Antibody Fv designs against nitrogen regulatory protein P-II from Methanomicrobiales

Target sequence: MKMIWAIIRPEYSQRVIDALEKTGISAMTRMNVTGHGAETELMAGLVNYSEIPKEMLMIVLPDIDVARAVRIISTVAKTWQKENPGHGAVGDGKIFVTYVDDAHTIRTAENKKRSPGLPATTGPPV

Starting Fv, with heavy chain (HC) and light chain (LC) each numbered sequentially: VH: QVQLQESGAELVRPGASVKLSCKASGYFATSQYTNWVKQRPGQGLEWIGNINRSRGRRNYNQKFKDKATLTVDKSSNTAYIQLSSPTSEDSAVYYCTRIGSLTYYWGQGTTLTVSA VL: DIQLTQSPALMSASPGEKVTMTCSASSSVFFVYWYQQKPRSSPKPWIYLTDDLLSGVPARFSGSGSGTSYSLTISSMEAEDAATYYCQQDDSNPITFGGGTKLELK

Every structure and binding outcome described here was computed, and none was measured.

Candidate 1. LC L49→I + LC D52→S scored far below the starting design in predicted affinity. Both positions lie in CDR-L2. L49 had rested against target R68, R71 and I72, with a backbone hydrogen bond to R71, and D52 had formed a salt bridge with R68. The candidate could not be placed reliably, so its contacts were unknown. Branching closer to the backbone may have spoiled the fit at 49, and serine removed a complementary charge, but the effects could not be separated.

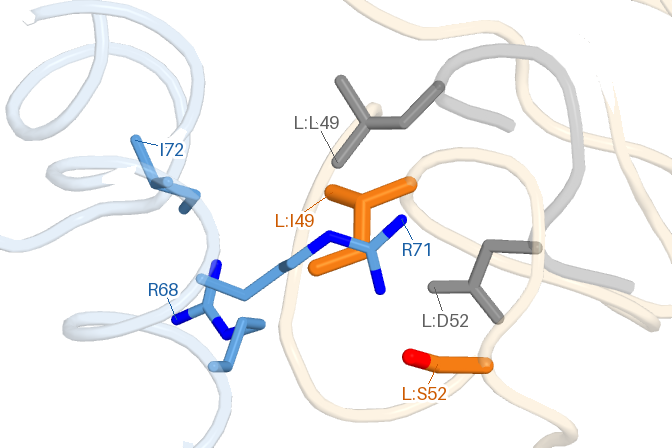
LC L49→I + LC D52→S near target R68, R71 and I72, with old side chains in gray, new ones in orange and target residues in blue. Dashes in these pictures mark polar contacts in a single prediction; the text goes by what most predictions agree on, which may be fewer bonds.

Candidate 2. With LC F31→V + LC L49→W, predicted affinity fell sharply. F31 in CDR-L1 had covered target R71, I72 and T75, beside the helical surface held by L49. No dependable binding mode emerged. Valine offers less reach than phenylalanine and tryptophan needs more room than leucine, so either swap could have disrupted this shared patch.

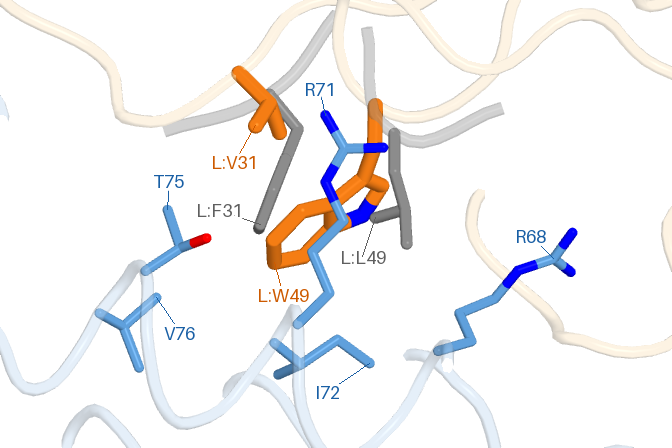
LC F31→V + LC L49→W beside target R68, R71, I72, T75 and V76.

Candidate 3. HC T103→A + LC D51→G lowered predicted affinity. Position 103 in CDR-H3 had no lasting target contact in either form. In CDR-L2, D51 had made a salt bridge with target R71, which glycine only grazed. The binder shifted: LC D52 paired with R71, HC I99 met target T23 and HC S101 met target I64. Meanwhile HC L102 lost its contacts with target T23 and I25, including a backbone hydrogen bond to T23. The substitute salt bridge apparently did not make up for these losses.

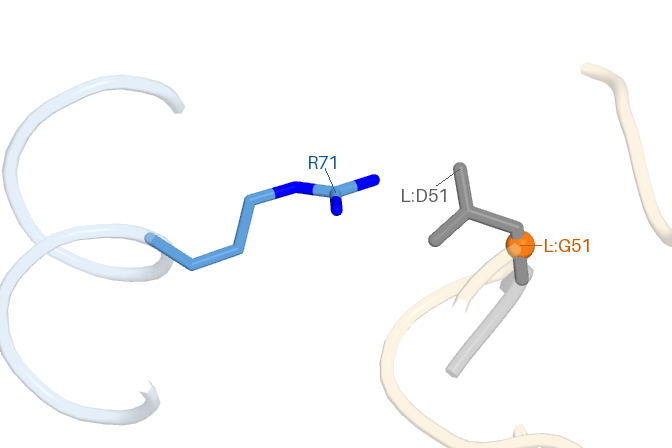
LC D51→G next to target R71.

Candidate 4. HC S31→E + HC G100→T scored below the working design, still the starting Fv, in predicted affinity. In CDR-H1, E31 hydrogen-bonded to target S26, a loop residue that serine had simply leaned against. In CDR-H3, G100 had brushed target K22 and T23, whereas threonine made no consistent contact. The backbone hydrogen bond between HC L102 and target T23 also disappeared. Replacing flexible glycine with a branched residue may have altered the loop enough to outweigh the new bond.

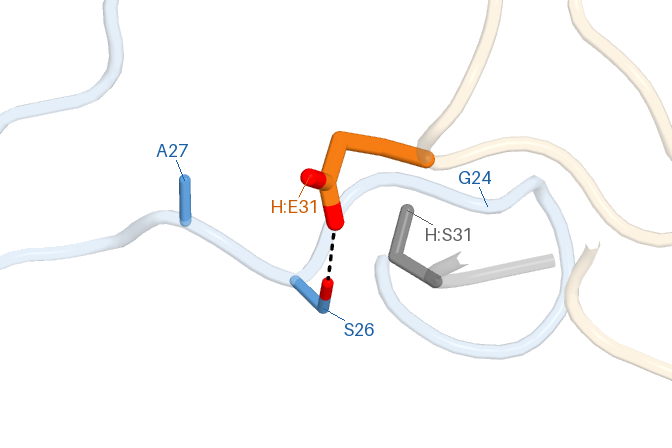
HC S31→E near target G24, S26 and A27.

Candidate 5. Predicted affinity fell with HC Q32→L + HC T103→L. Q32 in CDR-H1 had lain against target G24, and leucine lost that contact. L103 reached target I64, a reasonable hydrophobic pairing, while HC F28 met target P62 and LC D90 settled against target K22. However, HC L102 again lost its hold on target T23 and I25. The added contacts seemed insufficient to replace those around T23 and G24.

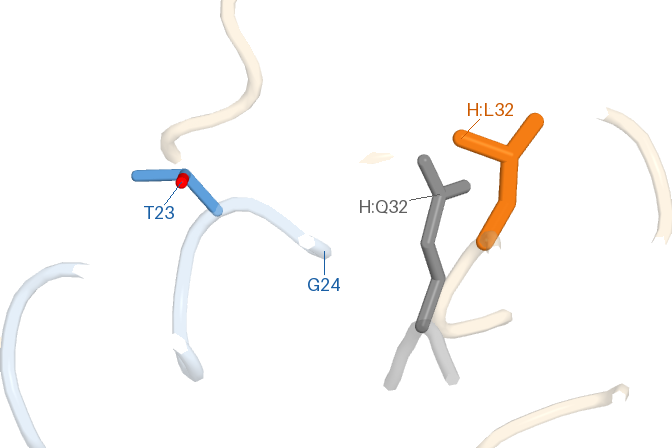
HC Q32→L beside target T23 and G24.

Candidate 6. HC S101→H + LC D91→M brought a large fall in predicted affinity. S101 in CDR-H3 had only skimmed target K22 and T23, while D91 in CDR-L3 had made a backbone hydrogen bond to K22. The modelled complex was too uncertain to supply new contacts. Histidine may have crowded the loop, or methionine may have cost a useful negative charge near the lysine.

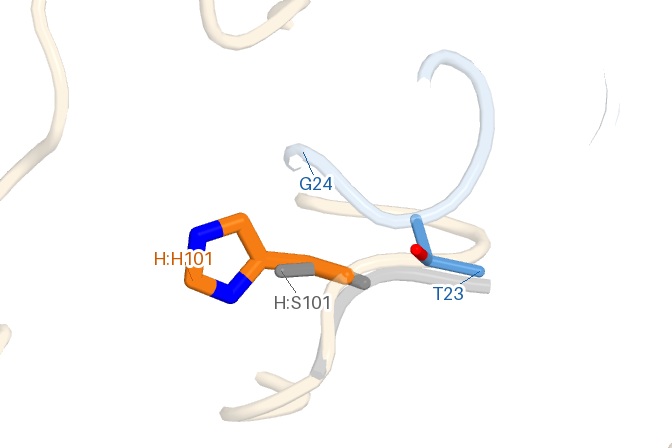
HC S101→H near target T23 and G24.

Candidate 7. The pair HC Q32→T + HC L102→N scored below the working design in predicted affinity. L102 in CDR-H3 had nestled among target T23, I25, D65 and R68, with backbone hydrogen bonds to T23 and R68. The more polar asparagine retained only a glancing contact with R68, and T32 lost target G24. As the binder moved, HC I99 gained target K22 and T23, but LC L49 stopped lying against target R71. Losing a hydrophobic side chain at 102 was a plausible cause, though it was not isolated.

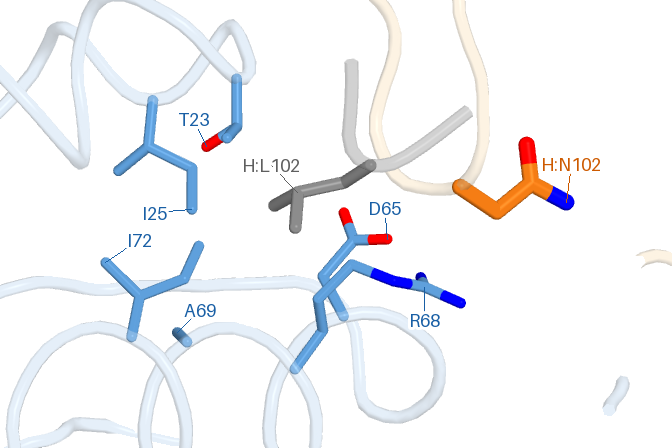
HC L102→N among target T23, I25, D65, R68, A69 and I72.

Candidate 8. With HC L102→F + LC Y48→D, predicted affinity rose, and this became the working design. At LC framework position 48, tyrosine had lain against target R68; aspartate formed a salt bridge with it. The binder shifted, and LC D52 gave up its own bridge to R68. F102 lost leucine's extensive contacts and merely brushed R68, so those contacts were evidently dispensable in this arrangement. A better placed negative charge could explain the gain, but neither swap was tested alone.

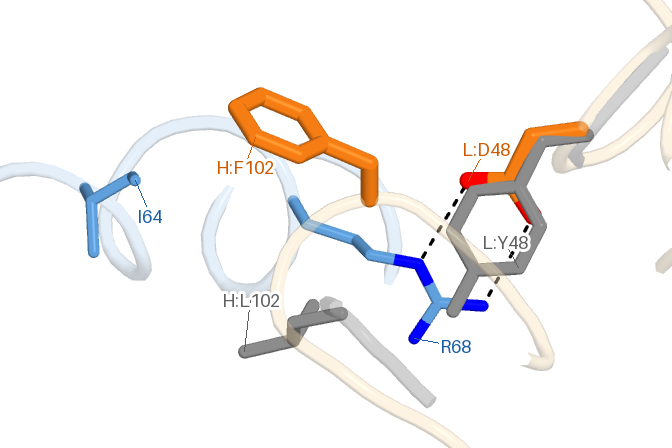
HC L102→F + LC Y48→D near target I64 and R68, with the old binder laid onto the new pose.

Candidate 9. HC Q32→N + HC I99→V scored above the working design in predicted affinity and replaced it. Q32 had by then been only lightly touching target G24 and P125, and N32 was similarly marginal, near T23 and G24. In CDR-H3, I99 had grazed target K22, whereas V99 sat against T23. Elsewhere, HC Y27 gained contact with target I64 and D65, and HC Y33 hydrogen-bonded to target E21. Each swap shortened a side chain while keeping its character, which may have let the HC loops seat more closely.

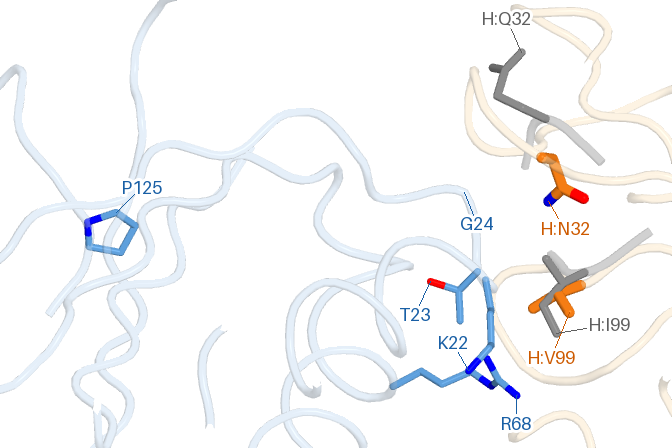
HC Q32→N + HC I99→V near target K22, T23, G24, R68 and P125.

Candidate 10. Predicted affinity dropped with HC T30→G + HC S101→R. Position 30 in CDR-H1 stayed at the fringe of the interface, near target G24. S101 had been touching target I64 and hydrogen-bonding to D65. Arginine contacted both and made a salt bridge with D65, and HC F102 gained a backbone hydrogen bond to target R68. Yet the binder shifted, and HC Y27 lost I64 and D65, including its hydrogen bond to D65. The long arginine appeared to compete with the tyrosine for the same surface.

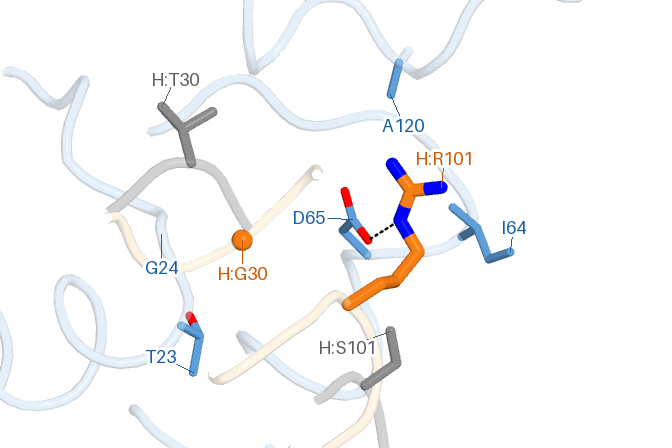
HC T30→G + HC S101→R near target T23, G24, I64, D65 and A120.

Candidate 11. LC F30→L + LC L49→I scored far below the working design in predicted affinity. F30 in CDR-L1 had spanned target R15 and V76, and L49 had still held target R68, R71 and I72. No trustworthy placement was found. Every candidate that replaced L49 had fared this way, suggesting a need for leucine's shape, although each carried a second swap. Here the loss of the aromatic ring could also have mattered.

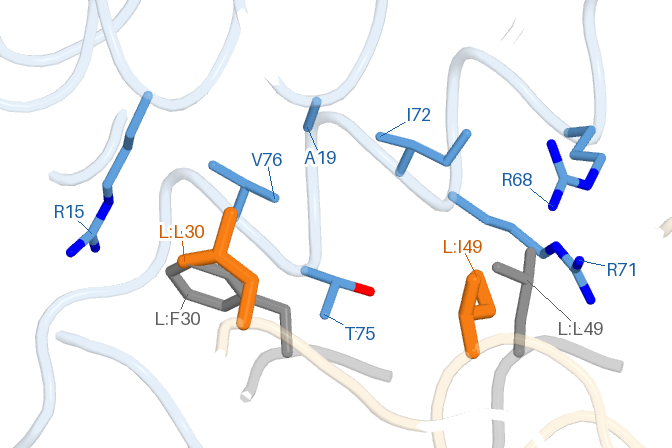
LC F30→L + LC L49→I beside target R15, A19, R68, R71, I72, T75 and V76.

Candidate 12. HC N52→H + HC S101→R reduced predicted affinity. N52 in CDR-H2 had made slight contact with target E21, which histidine did not maintain. R101 again replaced serine's hydrogen bond to target D65 with a salt bridge, and HC F102 again bonded to target R68. HC Y27 once more lost target I64 and D65, supporting the idea that arginine displaced it.

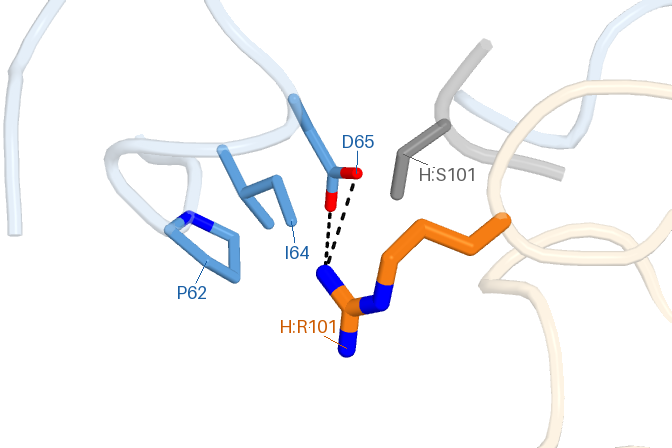
HC S101→R beside target P62, I64 and D65.

Candidate 13. For HC T30→G + HC N52→H, predicted affinity fell. Threonine had brushed target G24, and glycine made only faint contacts with T23, G24, I25 and D65. H52 did not stay near target E21, and the hydrogen bond from HC Y33 to E21 was lost, possibly accounting for the decline. Since this pair was unfavorable with S101 intact, arginine could not take all the blame for candidates 10 and 12.

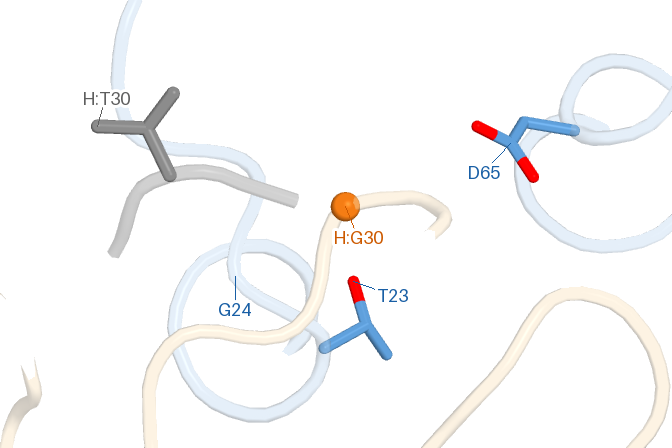
HC T30→G near target T23, G24 and D65, with the old binder laid onto the new pose.

Candidate 14. HC S101→R + LC D52→E scored below the working design in predicted affinity. LC D52 had by then paired with target R71, and glutamate preserved that salt bridge. R101 bridged to target D65, HC F102 bonded to target R68, and LC F30 gained target T75. Nevertheless, HC Y27 lost target I64 and D65, as in every R101 candidate. With a conservative partner swap, this was the clearest hint that the arginine cost more than it supplied.

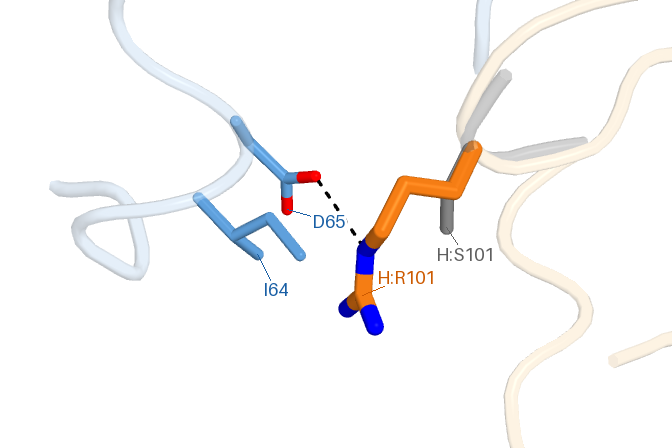
HC S101→R beside target I64 and D65, with the old binder laid onto the new pose.

Candidate 9 was the best design overall, carrying HC Q32→N + HC I99→V + HC L102→F + LC Y48→D. It scored far above the start in predicted affinity, and its interface was modelled with confidence.

Final sequence: VH: QVQLQESGAELVRPGASVKLSCKASGYFATSNYTNWVKQRPGQGLEWIGNINRSRGRRNYNQKFKDKATLTVDKSSNTAYIQLSSPTSEDSAVYYCTRVGSFTYYWGQGTTLTVSA VL: DIQLTQSPALMSASPGEKVTMTCSASSSVFFVYWYQQKPRSSPKPWIDLTDDLLSGVPARFSGSGSGTSYSLTISSMEAEDAATYYCQQDDSNPITFGGGTKLELK

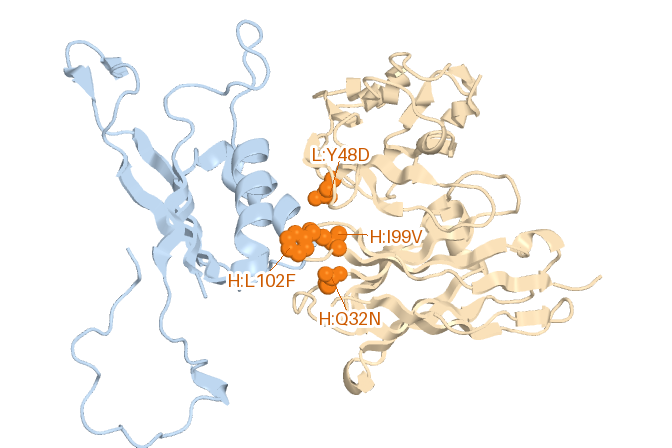
The whole final complex, with the target in pale blue, the binder in pale orange and side chains that differ from the start as orange spheres.

On the LC, the predictions favored acidic residues facing the target's helical arginines: D48 for R68, and D51 and D52 for R71. Beside them, they favored leucine at LC 49 against target R68, R71 and I72, and aromatic rings at LC 30 and 31 over target R15, V76, I72 and T75. LC D91 kept its backbone hydrogen bond to target K22.

On the HC, the favored arrangement put Y27 across target P62, I64 and D65, with a small hydrogen-bonding serine at 101 sharing D65 and F102 against I64. Compact V99, A29 and S31 met target T23, G24 and S26, respectively, and Y33 bonded to target E21. The predictions argued against reshaping the hydrophobic LC patch, stripping its negative charges or placing a bulky residue at HC 101, even one that added a salt bridge. Because all swaps came in pairs, these preferences remained inferences.